# Substitutions in a minibinder directed at a YlxR domain-containing protein

The target was a YlxR domain-containing protein from the Terrabacteria group.

Target sequence: MAEQKRQRTCIVCRTTDTKNSLLRLVRNPEGEICFDPTGKMNGRGAYVCSVACLEKALSSKRLDSALRTTVSDEDRERIVQQLRASLSHEE

Starting binder sequence: NFFIEKIIDKKIKIFIKLANKLDKEFEYLKKKGIKSSKILKKLRKKIDKLIDKAIKAYLKANKKQKEIILNIIDFLDGIDDEIIKILAQN

A model of the two together, with the target as the first chain:
């Protein structure tokens, strides 16, 4: 691969920042949408800049469009729980 | 397994070739100032199909091959991110 792009754009507010500064959501091989704290989960990625933008993405079709799939209520619940678990583990 | 490892190595070479082709196609569109939603959405579909194939190959890959496949997926995601940014400006 000649070059990797290191910046991504928030699908809600459209702020561009480094991948490491954004929250990554991933559509895994089973078609489930998950929160990816490591940035290394197998799957298609979509990015948001904050929890506020994550909530807006989950209540709209922006995440569906970015990942080219339907985001279910189960997916939404999973993402919220995984995010909470990640934040609680750190502090 | 030796045979699976060789199959995945072959797929990785194909993925890299196709990813570079899609990158060149997108760079050409940018250079010519082509921002047609129809053309860009078609390119997004090609990118998505290649990502899906890479995701499936990842499942059968060894540790070193997995790292390479993730880099390919990340590269393709980066192209798609730029396309989405342009489409949002339309």
């Amino acid at each position: 691969m000649a070059e990797q792009k290191r910046q991504r754009t928030c699908i809600v507010c459209r702020t561009t920042d480094t991948k490491n500064s954004l929250l990554r959501l991933v559509r895994n091989p089973e078609g489930e949408i998950c929160f990816d704290p490591t940035g290394k989960m197998n799957g298609r990625g979509a990015y948001v800049c904050s929890v506020a933008c994550l909530e807006k993405a989950l209540s709209s079709k922006r995440l569906d469009s970015a990942l080219r799939t339907t985001v279910s209520d189960e997916d939404r619940e999973r993402i919220v729980q995984q995010l909470r678990a990640s934040l609680s583990h750190e502090e | 397994n030796f045979f699976i490892e060789k199959i995945i190595d072959k797929k990785i070479k194909i993925f890299i070739k196709l990813a570079n082709k899609l990158d060149k196609e997108f760079e050409y569109l940018k250079k010519k100032g082509i921002k047609s939603s129809k053309i860009l959405k078609k390119l997004r579909k090609k990118i998505d199909k290649l990502i899906d194939k890479a995701i499936k190959a990842y499942l059968k890959a060894n540790k070193k091959q997995k790292e390479i496949i993730l880099n390919i997926i990340d590269f393709l995601d980066g192209i798609d991110d730029e396309i989405i940014k342009i489409l949002a400006q339309n």

All structures and effects reported here come from computational prediction of the complex, and none was measured.

## 1. Lys41 to Glu and Asp81 to Ser

With Lys41 changed to Glu in helix 2 and Asp81 to Ser in helix 3, the binder was predicted to bind far more avidly. Lys41 had no stable partner, whereas Glu41 formed a salt bridge with target Arg68, which binder Asp48 released. Ser81 still lay against target Arg8 and hydrogen-bonded to the Thr9 backbone, but gave up the aspartate's other Thr9 contacts. In helix 1, binder Asp23 and Glu27 gained salt bridges with target Arg6. This step could not divide the credit between the changes, and both entered the baseline, the best design so far.

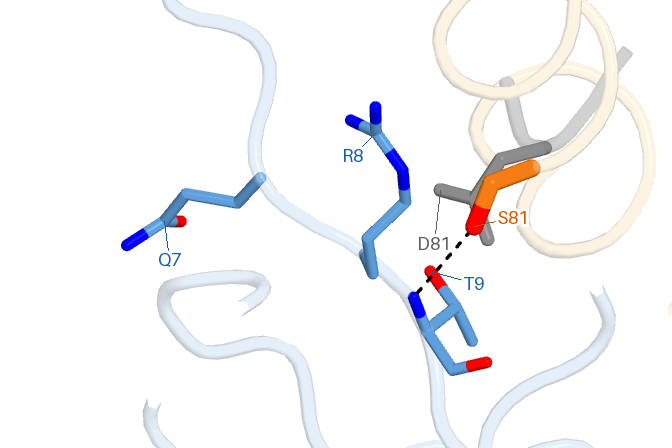
Binder Asp81 to Ser beside target Gln7, Arg8 and Thr9, with the old side chain gray, the new one orange and target residues blue. Throughout, dashed lines are the polar contacts of just the one model drawn; the description keeps to bonds found in a majority of the models.

## 2. Glu27 to Phe

Changing Glu27 to Phe in helix 1 made predicted binding weaker. The glutamate had paired with target Arg6, while the uncharged ring found no lasting contact. Binder Asp23 also lost its bridge to that arginine, suggesting that the acids held it in place together. Glu27 was retained.

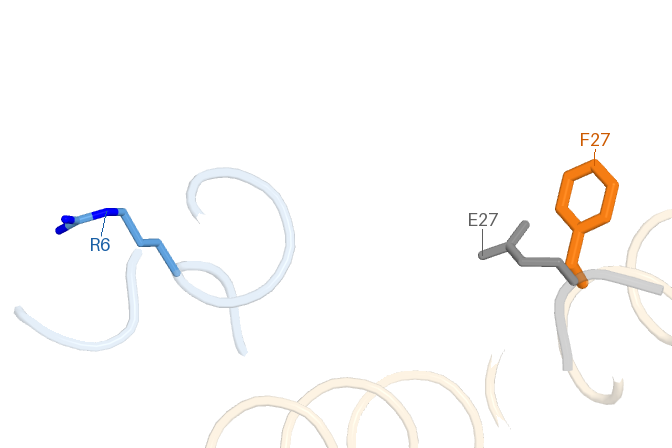
Binder Glu27 to Phe, shown with target Arg6.

## 3. Ile79 to Trp

Ile79 to Trp in binder helix 3 was expected to lower affinity sharply. The isoleucine only grazed target Arg6 and the tryptophan made no stable contact, yet binder Asp23 and Glu27 lost their bridges to that arginine. The bulky indole may have disturbed the packing of helix 3 against helix 1. The baseline was unchanged.

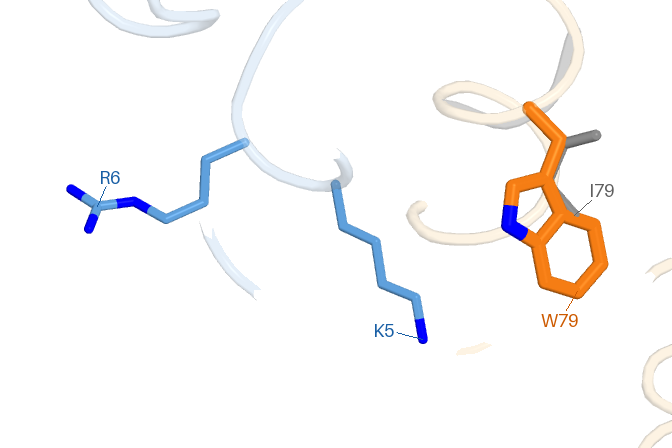
Binder Ile79 to Trp near target Lys5 and Arg6.

## 4. Leu70 to Ser

Computed against the baseline, Leu70 to Ser in helix 3 was strongly negative for binding. Leucine had brushed the target loop at Lys40, Met41 and Asn42. Serine did not engage it, and the backbone hydrogen bond from binder Ile55 to target Asn42 disappeared. A hydrophobic side chain here probably supported the binder surface meeting this loop, and Leu70 was kept.

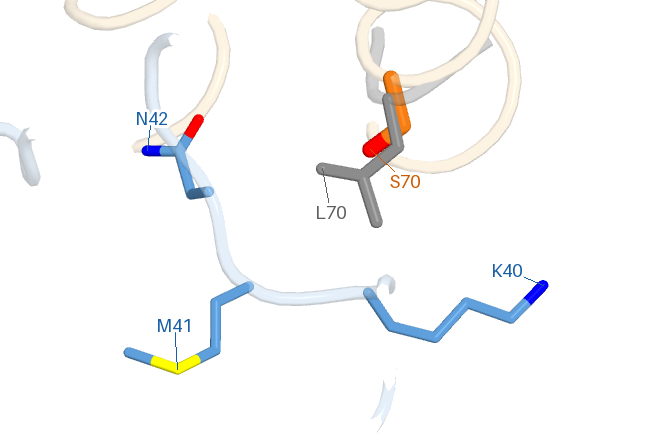
Binder Leu70 to Ser beside target Lys40, Met41 and Asn42.

## 5. Glu41 to Lys

With Glu41 returned to Lys, the binder was predicted to hold the target less avidly. The salt bridge from this position to target Arg68 was lost, and binder Asp48 paired with the arginine again without making up the difference. Because Ser81 remained, this step isolated a contribution from Glu41, plausibly through charge complementarity. The glutamate stayed.

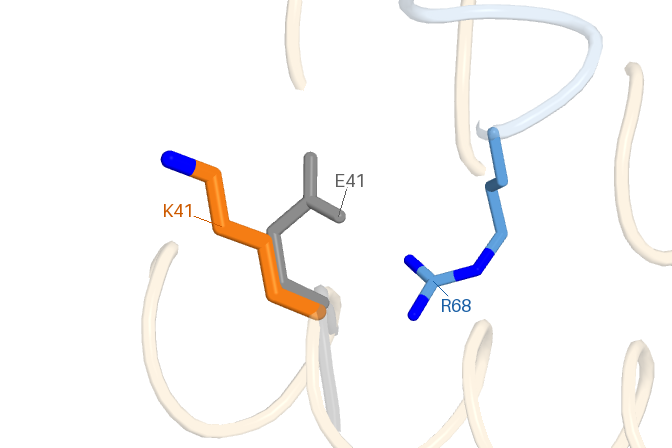
Binder Glu41 to Lys, shown with target Arg68.

## 6. Tyr58 to Gly and Ile73 to Lys

Tyr58 to Gly in helix 2, together with Ile73 to Lys in helix 3, made modelled binding much weaker. Glycine removed the ring that had rested on target Asn42. Lys73 hydrogen-bonded to that asparagine, which isoleucine had scarcely reached, but binder Ile55, Asp77 and Lys85 lost hydrogen bonds to target Asn42, Gly45 and Thr16, respectively. Glycine may have loosened the helix, or lysine may have suited the basic target poorly. Neither change was kept.

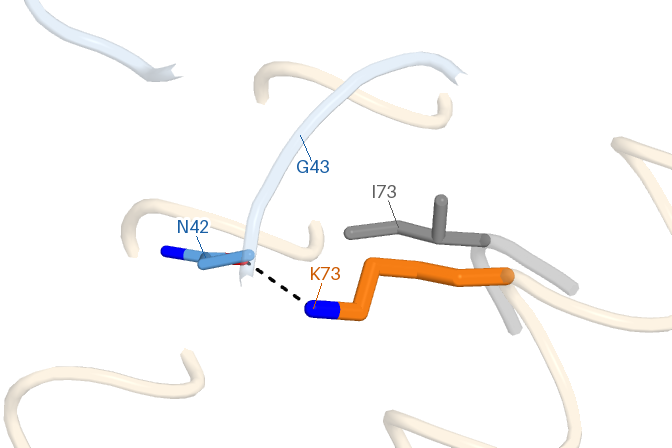
Binder Ile73 to Lys near target Asn42 and Gly43.

## 7. Arg44 to Tyr

Arg44 to Tyr in binder helix 2 was expected to lower affinity. Despite lying near the like charges of target Arg44 and Arg68, the binder's arginine had hydrogen-bonded to the backbone of target Ser65 and Ala66. Tyrosine bonded to target Arg44 instead, and binder Asp48 and Asp52 lost their salt bridges to target Arg27. These losses apparently outweighed any relief of repulsion, and the arginine was retained.

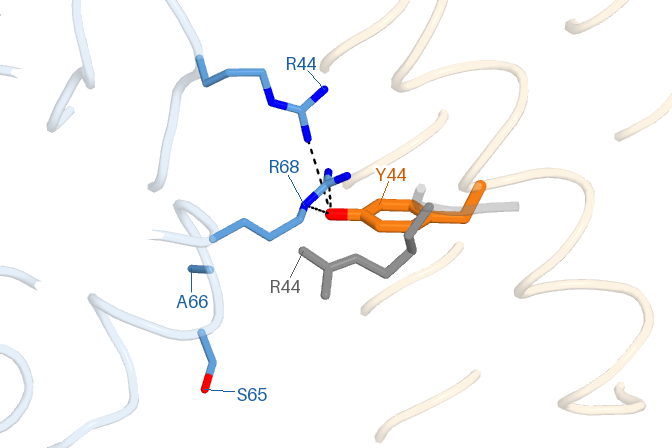
Binder Arg44 to Tyr among target Arg44, Ser65, Ala66 and Arg68.

## 8. Tyr58 to His

Relative to the baseline, the computed effect of Tyr58 to His was positive for binding. Histidine preserved the packing against target Asn42 and added a hydrogen bond to it, with no contacts altered elsewhere. A compact ring bearing polar nitrogens seemed a better match for the asparagine amide. His58 was carried forward.

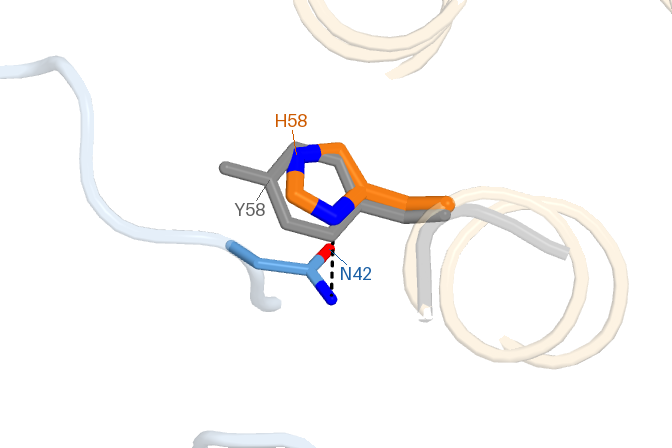
Binder Tyr58 to His beside target Asn42.

## 9. Leu70 to Phe

With Leu70 changed to Phe, the binder was predicted to bind less avidly. Leucine now sat against target Asn42, whereas phenylalanine leaned on target Lys40, and binder Asp77 lost a salt bridge with target Arg24. Taken with the serine variant, this suggested that position 70 needed leucine's size and shape as well as its hydrophobicity. Leu70 remained.

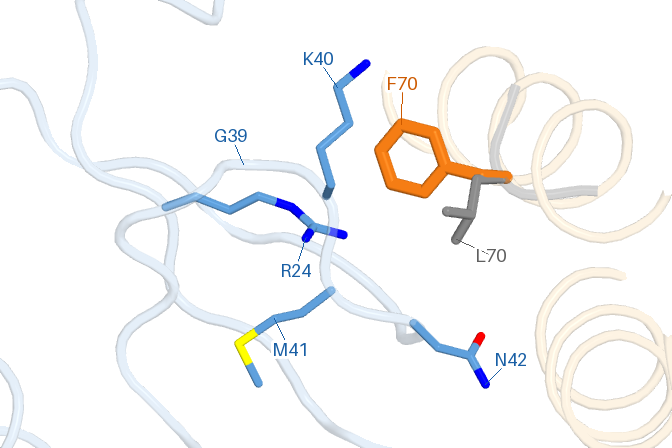
Binder Leu70 to Phe with target Arg24 and Gly39 through Asn42.

## 10. Ile72 to Tyr

Ile72 to Tyr in helix 3 weakened predicted binding. Isoleucine had packed against target Met1; tyrosine did not, and binder Phe75 also let go of the methionine. Further away, binder Arg44 and Ile84 lost packing against target Arg68 and Ala66, respectively. The larger, more polar ring probably fitted this small hydrophobic patch poorly, and it was not adopted.

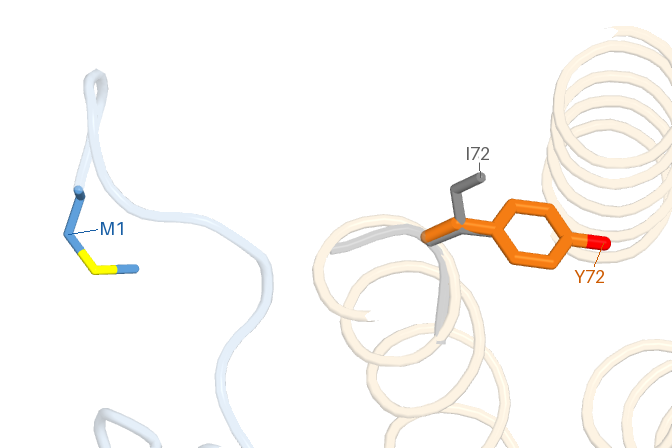
Binder Ile72 to Tyr, shown with target Met1.

## 11. Arg44 to Tyr and Ala88 to Ser

Combining Arg44 to Tyr with Ala88 to Ser in the binder was expected to reduce affinity. Ser88, near the end of helix 3, exchanged packing against target Arg14 for a hydrogen bond. Binder Tyr44 bonded to target Arg68, and binder Asp77 gained links to target Arg8 and Tyr47. However, the bonds to the target Ser65 and Ala66 backbone were gone, as were the bridges from binder Glu41 to target Arg68 and from binder Asp48 and Asp52 to target Arg27. Given step 7, tyrosine alone could explain the decline, leaving the serine's effect unresolved. Both were discarded.

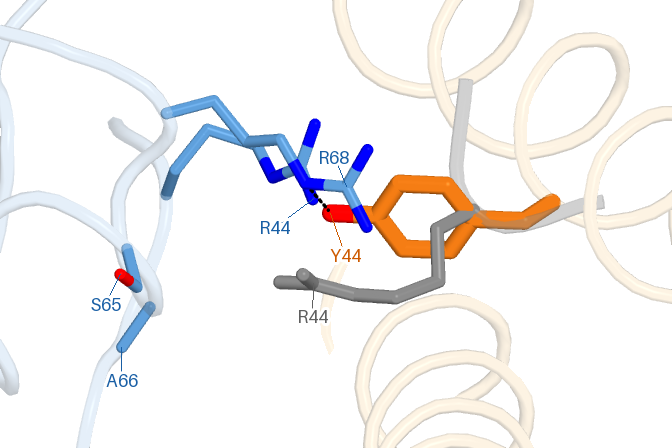
Binder Arg44 to Tyr with target Arg44, Ser65, Ala66 and Arg68.

## 12. Ala19 to Ile and Glu82 to Gln

Computed against the baseline, Ala19 to Ile in helix 1 with Glu82 to Gln in helix 3 was negative for binding. Ile19 lacked even alanine's faint contact with target Met1. Neutral Gln82 lost the glutamate's salt bridge to target Arg6 and only skimmed target Gln4 and Lys5. Binder Asp23 and Glu27 released the arginine too. Either the missing charge or crowding by isoleucine could have disrupted this acidic cluster, and the baseline stood.

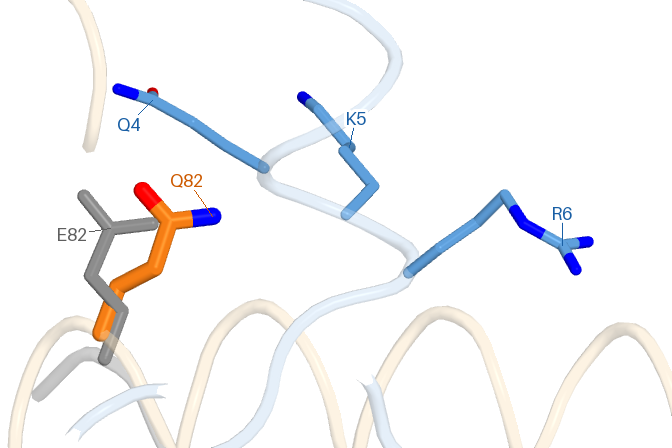
Binder Glu82 to Gln near target Gln4, Lys5 and Arg6.

## 13. Ala88 to Arg

With Ala88 changed to Arg, the binder was predicted to bind far less avidly. Alanine had rested against target Arg14. Arginine reached target Ile11 and made backbone hydrogen bonds with it and Arg14, but brought positive charge close to target Arg62. Binder Arg44 and Ile84 also lost their hold on the target helix around Ser65 and Ala66. Repulsion and bulk likely cost more than the new contacts supplied, and Ala88 was kept.

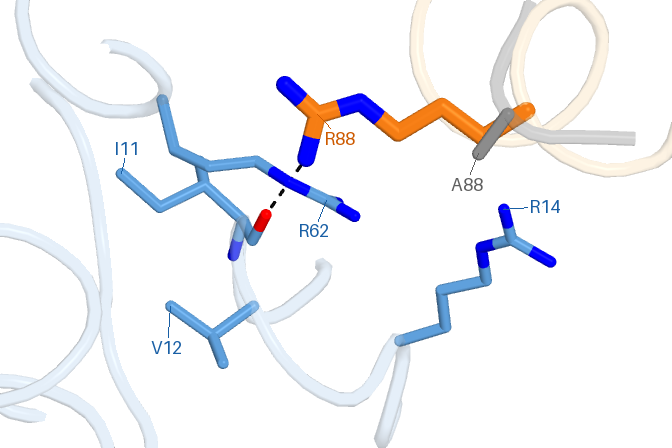
Binder Ala88 to Arg among target Ile11, Val12, Arg14 and Arg62.

## 14. Phe26 to Glu

Phe26 to Glu in helix 1 made modelled binding weaker. The ring had only marginal contact with target Arg6, and the new acid did not pair with it. Binder Glu27 lost its bridge to that arginine, and binder Lys85 its hydrogen bond to target Thr16. Phenylalanine may have served mainly to pack the binder's own helices, and it was retained.

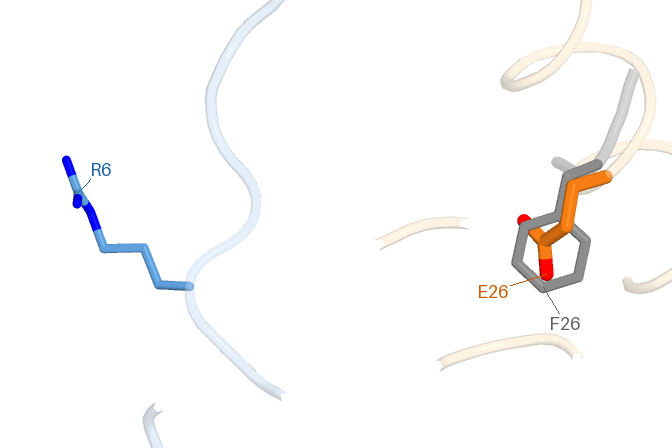
Binder Phe26 to Glu, shown with target Arg6.

## 15. Asp48 to Glu and Ile79 to Glu

Asp48 to Glu in helix 2 and Ile79 to Glu in helix 3 were together expected to lower affinity greatly. Although its charge was the same, the longer Glu48 lost the salt bridges to target Arg27 and Arg44, keeping only packing against Arg68. Glu79 found no partner, and the helix 1 bridges to target Arg6 vanished, as they had with Trp79. Misplaced charge and disturbed helix packing were both plausible causes. Neither change was carried forward.

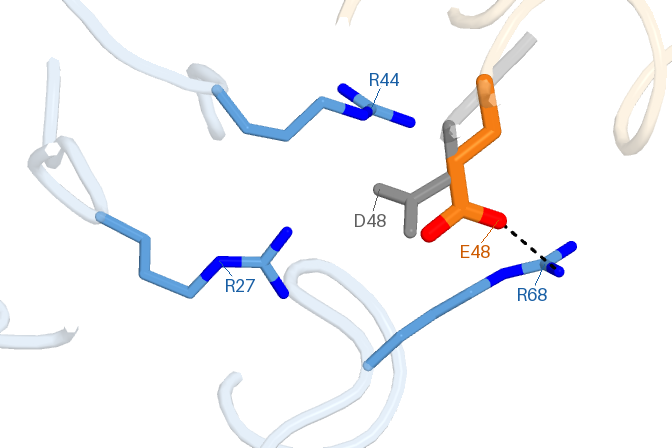
Binder Asp48 to Glu beside target Arg27, Arg44 and Arg68.

## 16. Asp77 to Asn

Compared with the baseline, Asp77 to Asn in helix 3 had a negative computed effect on binding. Aspartate had bridged target Arg24 and Arg44 and hydrogen-bonded to the Gly45 backbone, whereas asparagine merely lay against that glycine. Since the side chains are similar in size, the result pointed to a need for the charge. Asp77 stayed.

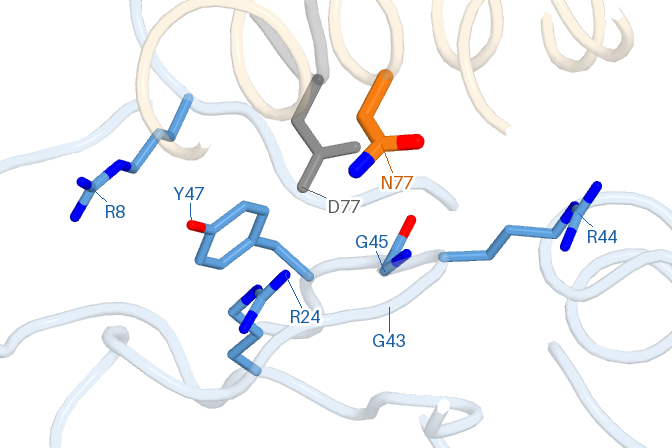
Binder Asp77 to Asn with target Arg8, Arg24, Gly43, Arg44, Gly45 and Tyr47.

## 17. Ile55 to Ala

With Ile55 in helix 2 changed to Ala, the binder was predicted to bind more avidly. Alanine kept the packing against target Pro29 and the backbone hydrogen bond to Asn42, while shedding packing against Asn42 and Gly43. No new contact explained the gain, although a smaller side chain may have left the target loop more room. Ala55 joined the baseline.

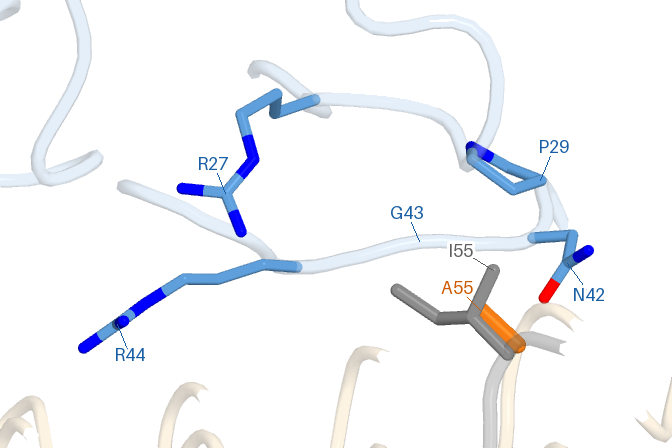
Binder Ile55 to Ala near target Arg27, Pro29, Asn42, Gly43 and Arg44.

## 18. Lys56 to Trp and Asp77 to Tyr

Lys56 to Trp in helix 2, with Asp77 to Tyr in helix 3, made predicted binding much weaker. The variant could not be placed reliably on the target, so its contacts were unknown. Lys56 had hardly reached target Pro29, whereas Asp77 had engaged target Arg24 and Gly45. Putting a bulky ring in place of that acid seemed the likelier cause, but the changes were not separated. Both were dropped.

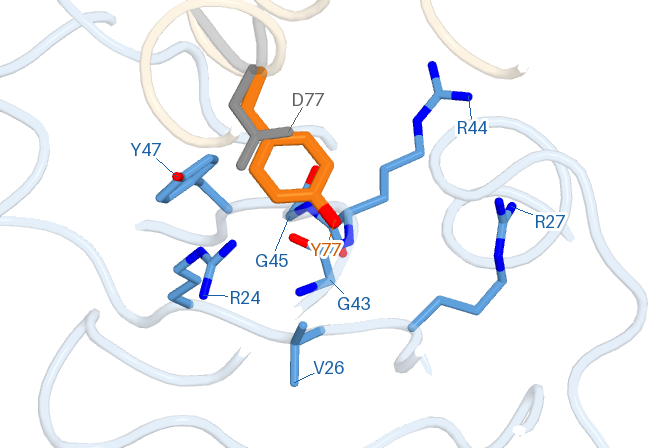
Binder Asp77 to Tyr, overlaid on the baseline pose, with target Arg24, Val26, Arg27, Gly43 through Gly45, and Tyr47.

## Final design and preferences of the target

The best design carried Lys41 to Glu, Ile55 to Ala, Tyr58 to His and Asp81 to Ser. Its predicted binding was far better than that of the starting binder, and its interface was modelled with confidence.

Final binder sequence: NFFIEKIIDKKIKIFIKLANKLDKEFEYLKKKGIKSSKILEKLRKKIDKLIDKAAKAHLKANKKQKEIILNIIDFLDGIDSEIIKILAQN

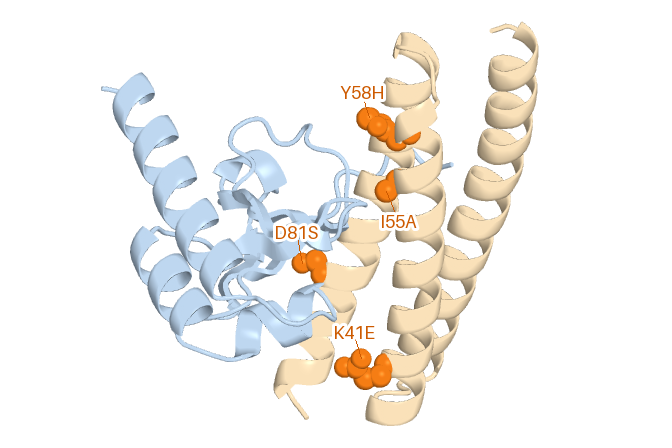
The final complex, with the target pale blue, the binder pale orange and side chains that differ from the start as orange spheres.

The predictions favored precisely placed acids facing the target's arginines: binder Asp23, Glu27 and Glu82 at target Arg6, binder Glu41 at target Arg68, binder Asp48 and Asp52 at target Arg27, and binder Asp77 at target Arg24. Binder Asp74 and Asp80 also formed salt bridges but were never varied, and Ser81 was never changed alone. Binder Arg44 was preferred to tyrosine despite its charge, probably for its bonds to the target backbone.

Around target Asn42, the favored binder residues were a small Ala55, a hydrogen-bonding His58 and an aliphatic Leu70. Binder Ile72 suited target Met1, and a small Ala88 suited target Arg14. The predictions argued against neutralizing paired acids, adding positive charge at binder positions 41 or 88, and putting aromatic rings at 70, 72 or 79. They also favored keeping the binder's hydrophobic Phe26 and Ile79, which made little contact with the target but may hold the interface in shape.